Mutational analysis of a minibinder designed against a CMP/dCMP-type deaminase domain

Target, a CMP/dCMP-type deaminase domain-containing protein from the Parcubacteria group: MKTKDISHTPPYVPIGRNILYVPPTNKYIVEAKEHAKKYSLDKEMPNTSVIVKDGKIIGRGANGSTYHDTHECERVKRNIPTGQGYELCEGCHPKNHGESRAIKNAKDAGHNPKGADLYMWGHWWCCKPCWEAMISAGIKNVYLLENSEILFNKKDPDNIIGNN

Starting binder, 71 residues: MEEYKAVLRAKAEDIRRALQAGDFEAYFDSWSDASDAYFQFEKELESGGASEEELEEFMYWFMALMDNATN

The two are predicted to dock like this:
Amino acid sequence: MKTKDISHTPPYVPIGRNILYVPPTNKYIVEAKEHAKKYSLDKEMPNTSVIVKDGKIIGRGANGSTYHDTHECERVKRNIPTGQGYELCEGCHPKNHGESRAIKNAKDAGHNPKGADLYMWGHWWCCKPCWEAMISAGIKNVYLLENSEILFNKKDPDNIIGNN
Amino acid sequence: MEEYKAVLRAKAEDIRRALQAGDFEAYFDSWSDASDAYFQFEKELESGGASEEELEEFMYWFMALMDNATN
């Protein structure tokens, strides 16, 4: 009898929260995918979050920075496990993550993200600092593309990283 | 060492306060302040003769502090 493979388990999900999923035809996931292709500065793992309230997109944010174009990632250099130590690398700072940028984008445009939903394309989990930012901003539900734990998981041989 | 840790604990409390207040800009600003202070203290410890093991222990202590600041 095969036990479940925990390699598809998100490194972090806050107590009382879960990740929900939508099909690839969902209009907000389509929007996030197109935005990531245009605006992400992360050449390896582009992703975008869009924030939706009352049926309207109120904020968008693509991940990435140019820091890793000219600097070795301090977390990689120090052998820090996935999902930890973002405070040790300027390029990995949560301010450079799509979730955080989407919240900032919504707030800068004068929108209140409290009670909104967030849809993310291009990644299969959210880091703890971004989860706490989403919770603090009042994000209700977090939706990812179905099968993201395969499609965007560097350790899964069936991923589409680099071929999307 | 304990003086550096006291400063970093205070900065971690700033992060917690910003989260509790829903102050998104303060949250990331406080995060950056903590990281900047950590790197300065790491340099000072290294210059003062701290071993690689002591520096690594300080690094993991700081990582745990930052992780707990968001609980």
């Amino acid at each position: 009898m095969k036990t479940k493979d925990i390699s598809h388990t998100p490194p972090y999900v806050p107590i009382g929260r879960n990740i929900l999923y939508v099909p690839p035809t969902n209009k907000y996931i389509v929007e996030a995918k197109e935005h990531a292709k245009k605006y992400s500065l992360d050449k390896e793992m582009p992703n975008t979050s869009v924030i939706v309230k009352d049926g309207k997109i109120i904020g968008r944010g693509a991940n990435g920075s140019t820091y890793h174009d000219t600097h070795e990632c301090e977390r990689v250099k120090r052998n820090i496990p996935t999902g930890q130590g973002y405070e040790l690398c300027e390029g990995c700072h949560p301010k450079n993550h799509g979730e955080s940028r989407a919240i900032k984008n919504a707030k800068d445009a004068g929108h209140n993200p409290k009670g909104a939903d967030l849809y993310m394309w291009g990644h299969w989990w959210c880091c703890k600092p971004c989860w706490e930012a989403m919770i603090s901003a009042g994000i209700k539900n977090v939706y990812l593309l179905e099968n993201s734990e395969i499609l965007f998981n560097k350790k899964d041989p069936d991923n589409i990283i680099g071929n999307n | 060492m304990e003086e550096y840790k006291a400063v970093l604990r205070a900065k971690a409390e700033d992060i917690r306060r910003a989260l509790q207040a829903g102050d998104f800009e303060a949250y990331f600003d406080s995060w950056s302040d903590a990281s900047d202070a950590y790197f300065q203290f790491e340099k000072e410890l290294e210059s003062g003769g701290a071993s690689e093991e002591e520096l690594e222990e300080f690094m993991y202590w700081f990582m745990a502090l930052m992780d707990n600041a968001t609980n």

The site was mostly helical, running from target R78 through Y86, E87, L88, P94 and S100–K107 to K128–A137, with loop residues I80, Q84, G85 and H93 alongside. The binder faced it mainly with helices 2 and 3. Nothing was made or assayed, and all structures and binding effects were computed. Each variant was built from and compared with the template, the best design up to that point.

The first variant combined L19N and M59Y. Binder L19 had touched target E132 and hydrogen-bonded to S136 through backbone, while binder M59 lay against target R78, I80 and L88. Predicted affinity decreased sharply. No reliable complex emerged, leaving it unclear whether the polar asparagine or the bulky tyrosine was responsible.

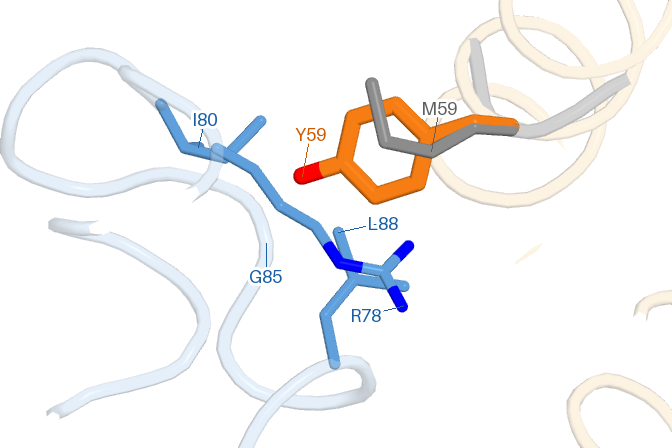
M59Y overlaid on the template pose near target R78, I80 and L88, with the old side chain gray, the new one orange and target residues blue. These views use one predicted model apiece and draw its polar contacts as dashes; the description keeps to bonds found in a majority of the models.

Y27H and Y60W followed. Binder Y27 had hydrogen-bonded to the target P129 backbone, and binder Y60 had grazed target I80. Modelled binding deteriorated. Binder H27 rested against target E132 without the backbone bond, perhaps being too short to reach, and binder W60 only skimmed the I80–Q84 stretch of the target.

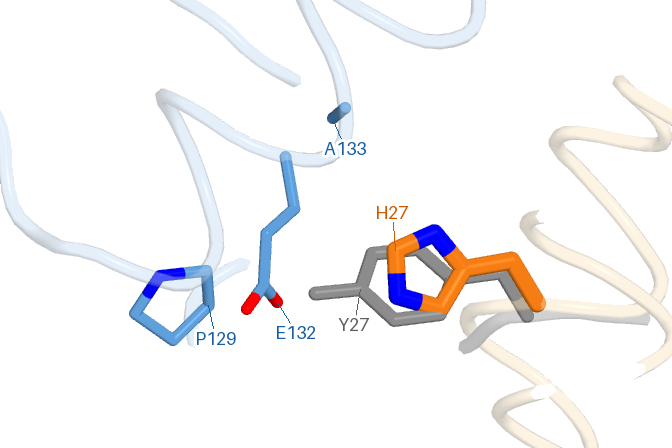
Y27H beside target P129, E132 and A133.

F24L and Y27R removed the ring lying against target I103, K107 and A133, along with the tyrosine bonded to target P129. The computed verdict was a severely impaired binder. Its placement was uncertain, possibly because this end of helix 2 needed aromatic surface to seat it.

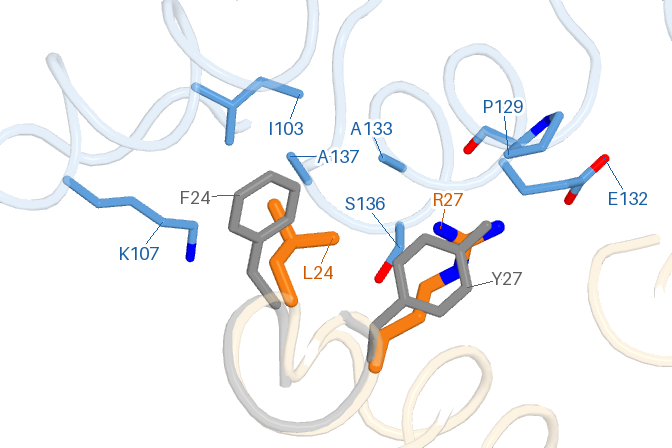
F24L and Y27R overlaid on the template pose near target I103, K107, P129 and A133.

E42R and N71H altered a salt bridge to target R78 and a hydrogen bond to target K128, respectively. The variant was predicted to bind worse. Binder H71 kept the hydrogen bond, but binder R42 put a positive charge beside target R78. Repulsion may explain why binder M59 and F62 also lost nonpolar contacts.

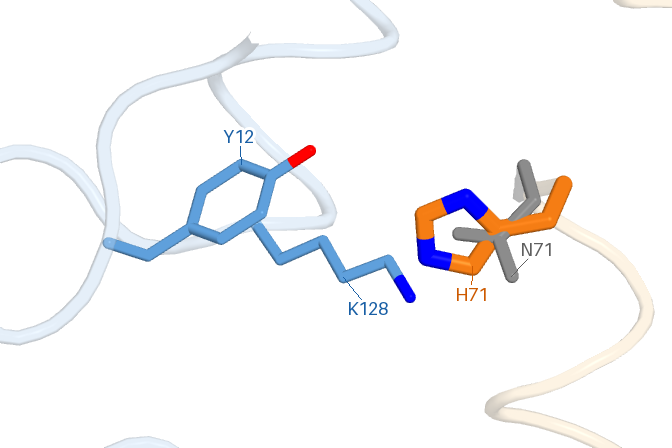
N71H with target Y12 and K128.

F24D and S35N changed the ring beside target I103 and the serine bonded to the target E87 backbone. Expected affinity fell steeply, and no dependable binding geometry was found. A carboxylate against target I103 and A133 would probably be costly to strip of water, although S35N may have contributed.

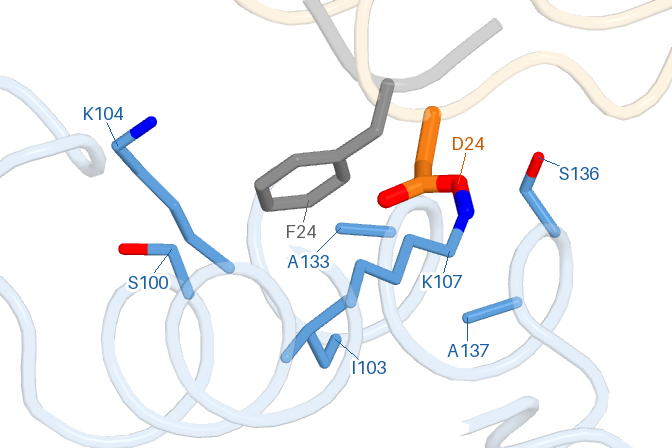
F24D among target I103, K107 and A133.

E42V and M63K replaced the partner of target R78 and a methionine nestled against target I80, Q84, G85 and L88. Binding probably weakened. The salt bridge disappeared, and binder K63 hydrogen-bonded to target Q84 while still touching I80 and L88. The binder also shifted, pulling its L19 and F24 away from target E132 and I103, so the cost may have been spread across the interface.

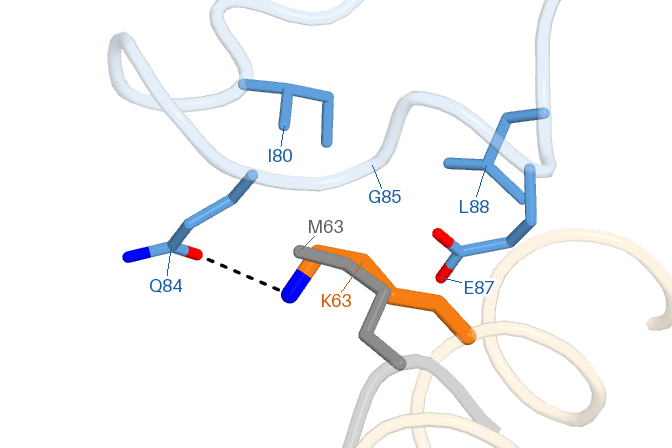
M63K near target I80, Q84 and L88.

Y27R was next paired with D67G. Binder Y27 had bonded to target P129, and binder D67 had held target K128 through a salt bridge and a backbone hydrogen bond. The prediction was of a greatly impaired binder. Binder R27 formed a salt bridge with target E132, but G67 made no lasting contact and L19 disengaged. The new charge pair apparently could not offset these losses, and glycine may also have loosened helix 3.

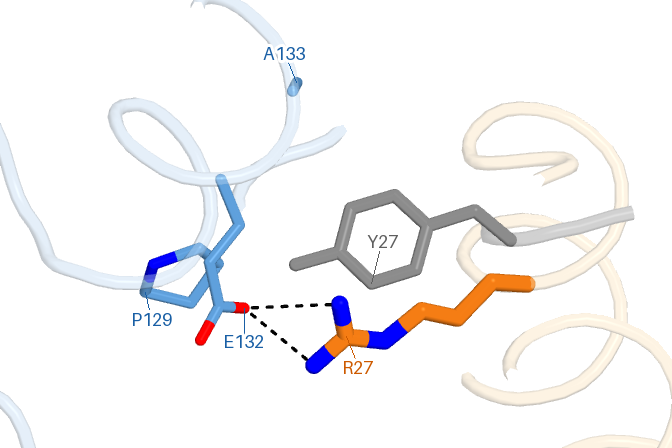
Y27R with target P129, E132 and A133.

F24M and S32Y changed the ring spanning target I103, K107 and A133 and the serine hydrogen-bonded to target H93. In the model, this variant bound much worse. Binder M24 reached only target A133, suggesting that a flexible chain covered the patch poorly. Binder Y32 leaned on target H93 and K95 without the hydrogen bond.

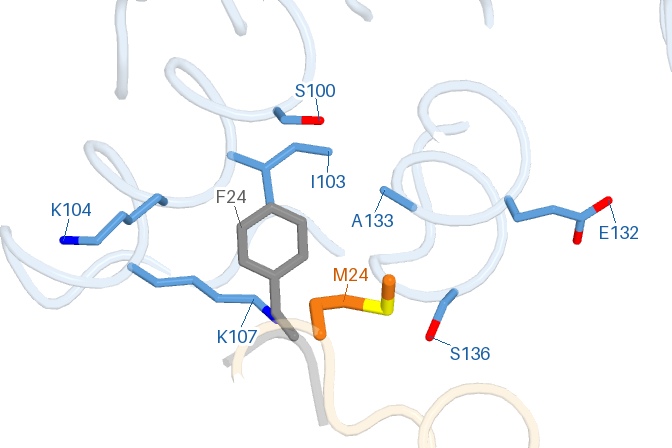
F24M near target I103, K107 and A133.

L19I and Y27K altered the leucine at target E132 and S136 and the tyrosine at target P129. Computed affinity dropped markedly. Binder I19 lost contact, while binder K27 paired with target E132. As with arginine, that salt bridge seemed a poor exchange for the tyrosine, and the binder's hydrogen bond from S32 to target H93 was also lost.

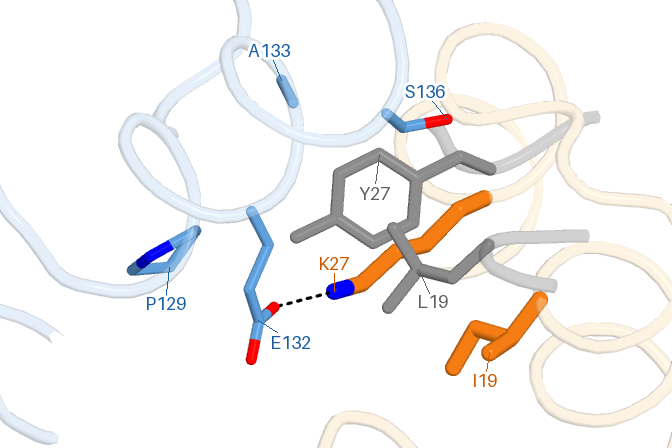
Y27K and L19I near target P129, E132 and S136.

L19Q and E42T changed opposite ends of the interface, where the old residues had met target E132 and S136 and target R78, respectively. Predicted binding deteriorated badly, and the complex could not be modelled with confidence. Weakening both ends at once may have left the binder poorly anchored.

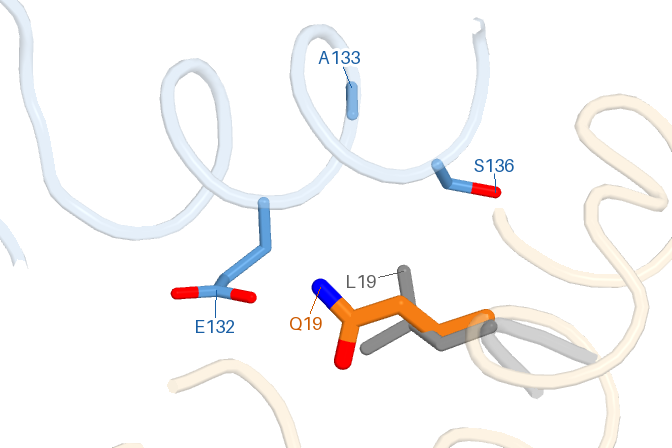
L19Q overlaid on the template pose near target E132, A133 and S136.

F28I and F39P replaced rings that had covered target H93, P94, K95 and S100 and target L88, respectively. The modelled verdict was an improved binder, which became the template. Binder I28 only brushed target H93 and S100, and P39 made no persistent contact. Elsewhere, binder E25 gained a salt bridge with target K107 and binder Y27 met target E132, although binder L19 and S35 lost hydrogen bonds. Less bulk may have let helix 2 settle differently, but proline usually strains a helix, and neither mutation was tested alone.

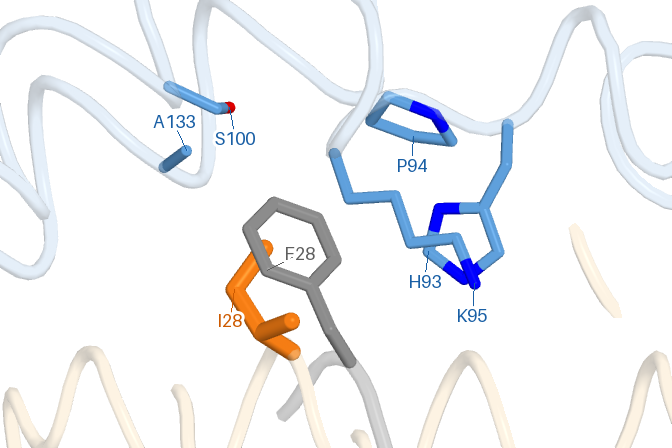
F28I near target H93, P94, K95 and S100.

L19I was then combined with T70W. In the new template, both old residues touched target E132, and binder T70 also hydrogen-bonded to target K128. The variant was expected to bind less well. Binder I19 kept its contact, whereas W70 lay against target K128 and P129 without the hydrogen bond or the E132 contact. The rigid indole may have fitted awkwardly.

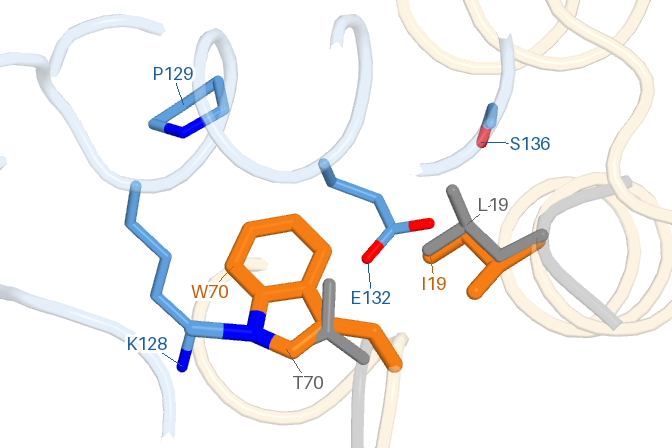
T70W and L19I near target K128, P129 and E132.

S35D and T70R changed a serine resting on target E87 and the threonine between target K128 and E132. Predicted affinity decreased substantially. Binder D35 sat loosely near target E87 and E90, where another negative charge was probably unwelcome, even though binder D36 no longer approached E90. Binder R70 touched only target E132 and formed no salt bridge.

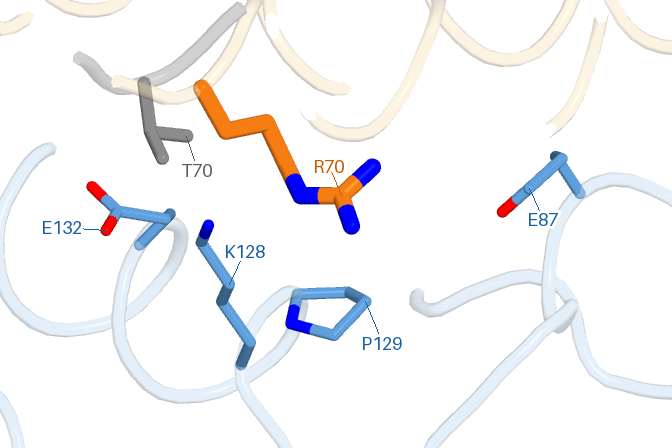
T70R near target K128, P129 and E132.

F24Y and W31F were both aromatic exchanges. Binder F24 now contacted target S100, I103, K104, K107, A133 and A137, and binder W31 spanned target Y86, E87, H93, P94 and P129. Binding probably deteriorated. Binder Y24 bonded to the target S100 backbone but lost K104, and binder F31 fell short of target Y86. Both sites appeared sensitive to ring size and shape.

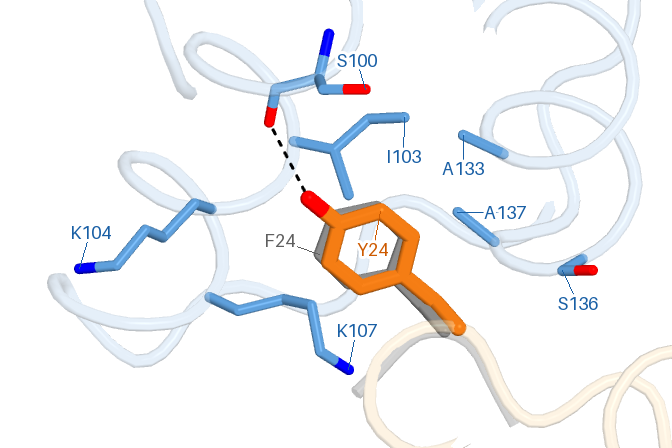
F24Y among target S100, I103, K107 and A137.

F24N and E42D shortened the residue in the target I103 patch and the partner of target R78. The calculations indicated a heavily impaired binder. Binder D42 preserved the salt bridge. Binder N24 hydrogen-bonded to the backbone of target A133 and A137 but covered less surface, and binder E25 lost target K107. Polar bonds seemed unable to replace the ring.

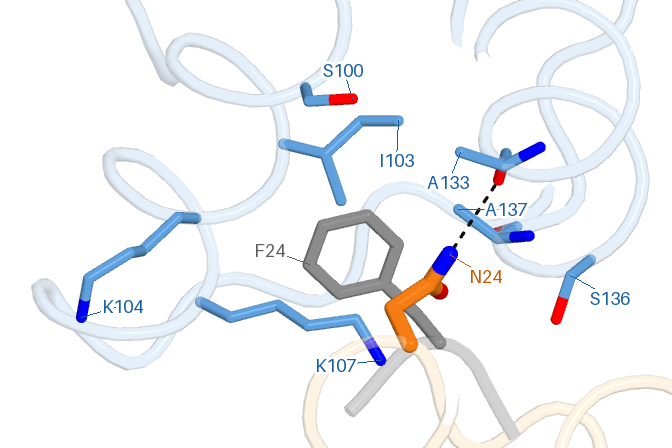
F24N near target I103, A133 and A137.

M1S and M66I changed a terminal residue with no stable target contact and a methionine lying against target E87. This variant was predicted to bind better and became the template. Binder S1 remained out of contact, and I66 stayed against target E87. Binder Y27 and T70 gained hydrogen bonds to target E132, with T70 giving up its bond to K128. The branched isoleucine may have adjusted the local fit, though its effect was not isolated.

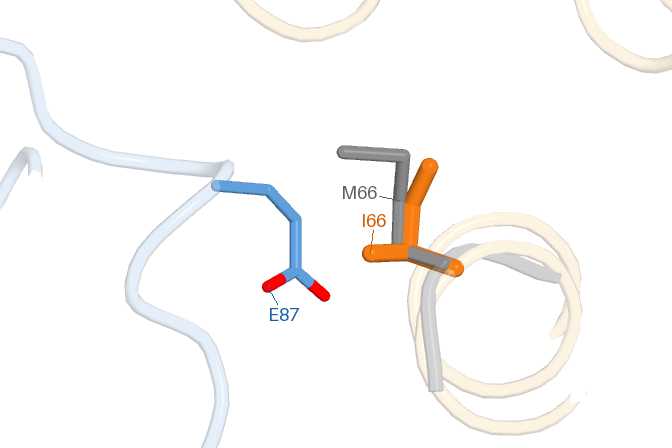
M66I beside target E87.

Y27F and W31I removed the hydroxyl of a tyrosine bonded to target P129 and E132 and the indole that spanned target Y86 to P129. Modelled affinity fell sharply. Binder F27 stayed in contact but made no hydrogen bonds, I31 retained only target H93, and binder T70 lost target E132. Both the hydroxyl and the broad ring plausibly mattered.

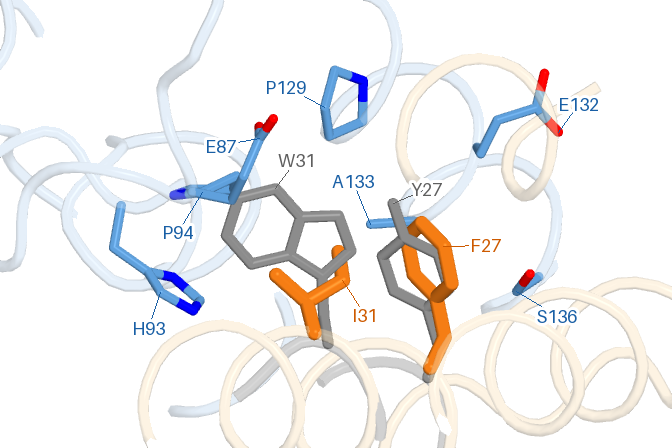
Y27F and W31I near target H93, P94, P129 and E132.

F62Y and T70M changed a ring lying on target E87 and L88 and the threonine now bonded to target E132. Predicted binding improved, and both mutations were kept. Binder Y62 retained its contacts and added a hydrogen bond to the target E87 backbone. Binder M70 stretched across target K128, P129 and E132, a reach that neither tryptophan nor arginine had achieved. Together these gains apparently outweighed the hydrogen bonds to target E132 lost by binder residues 27 and 70.

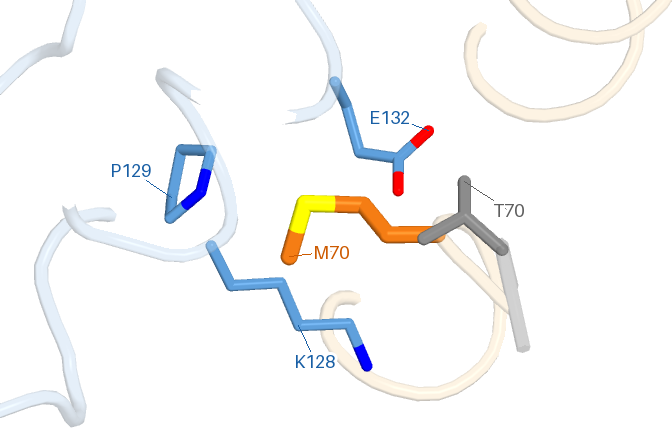
T70M across target K128, P129 and E132.

This last variant was the best overall. It carried M1S, F28I, F39P, F62Y, M66I and T70M, had a confidently modelled interface and was predicted to bind far better than the starting design.

Final sequence: SEEYKAVLRAKAEDIRRALQAGDFEAYIDSWSDASDAYPQFEKELESGGASEEELEEFMYWYMALIDNAMN

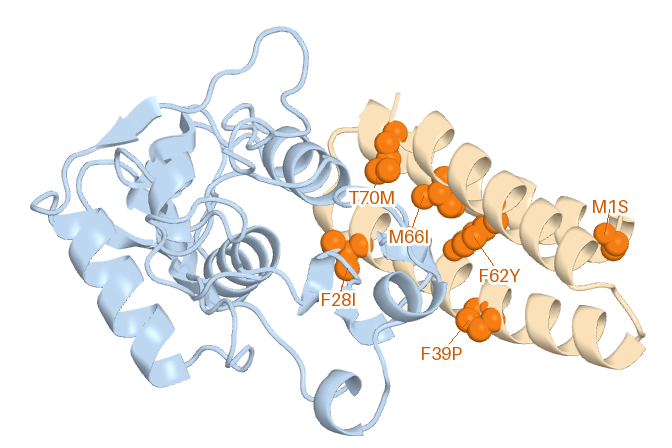
The final complex, with the target pale blue, the binder pale orange and side chains differing from the start as orange spheres.

Because mutations came in pairs, the preferences at single positions remained inferences. The predictions favored an aromatic core on binder helix 2, with F24 against target I103, K107 and A133, W31 spanning target Y86, H93, P94 and P129, and Y27 bonded to the target P129 backbone. They also favored keeping binder L19 by target E132, methionines at binder positions 59 and 63 over target I80 and L88, Y62 and I66 at target E87, and flexible M70 over target K128–E132. Complementary charges lined the edges, pairing binder E25, E42 and D67 with target K107, R78 and K128. Large rings at binder positions 28 and 39 appeared dispensable. The predictions argued against shrinking the core aromatics or making them polar, trading binder Y27 for a salt bridge, and placing a positive charge near target R78 or more negative charge near target E87 and E90.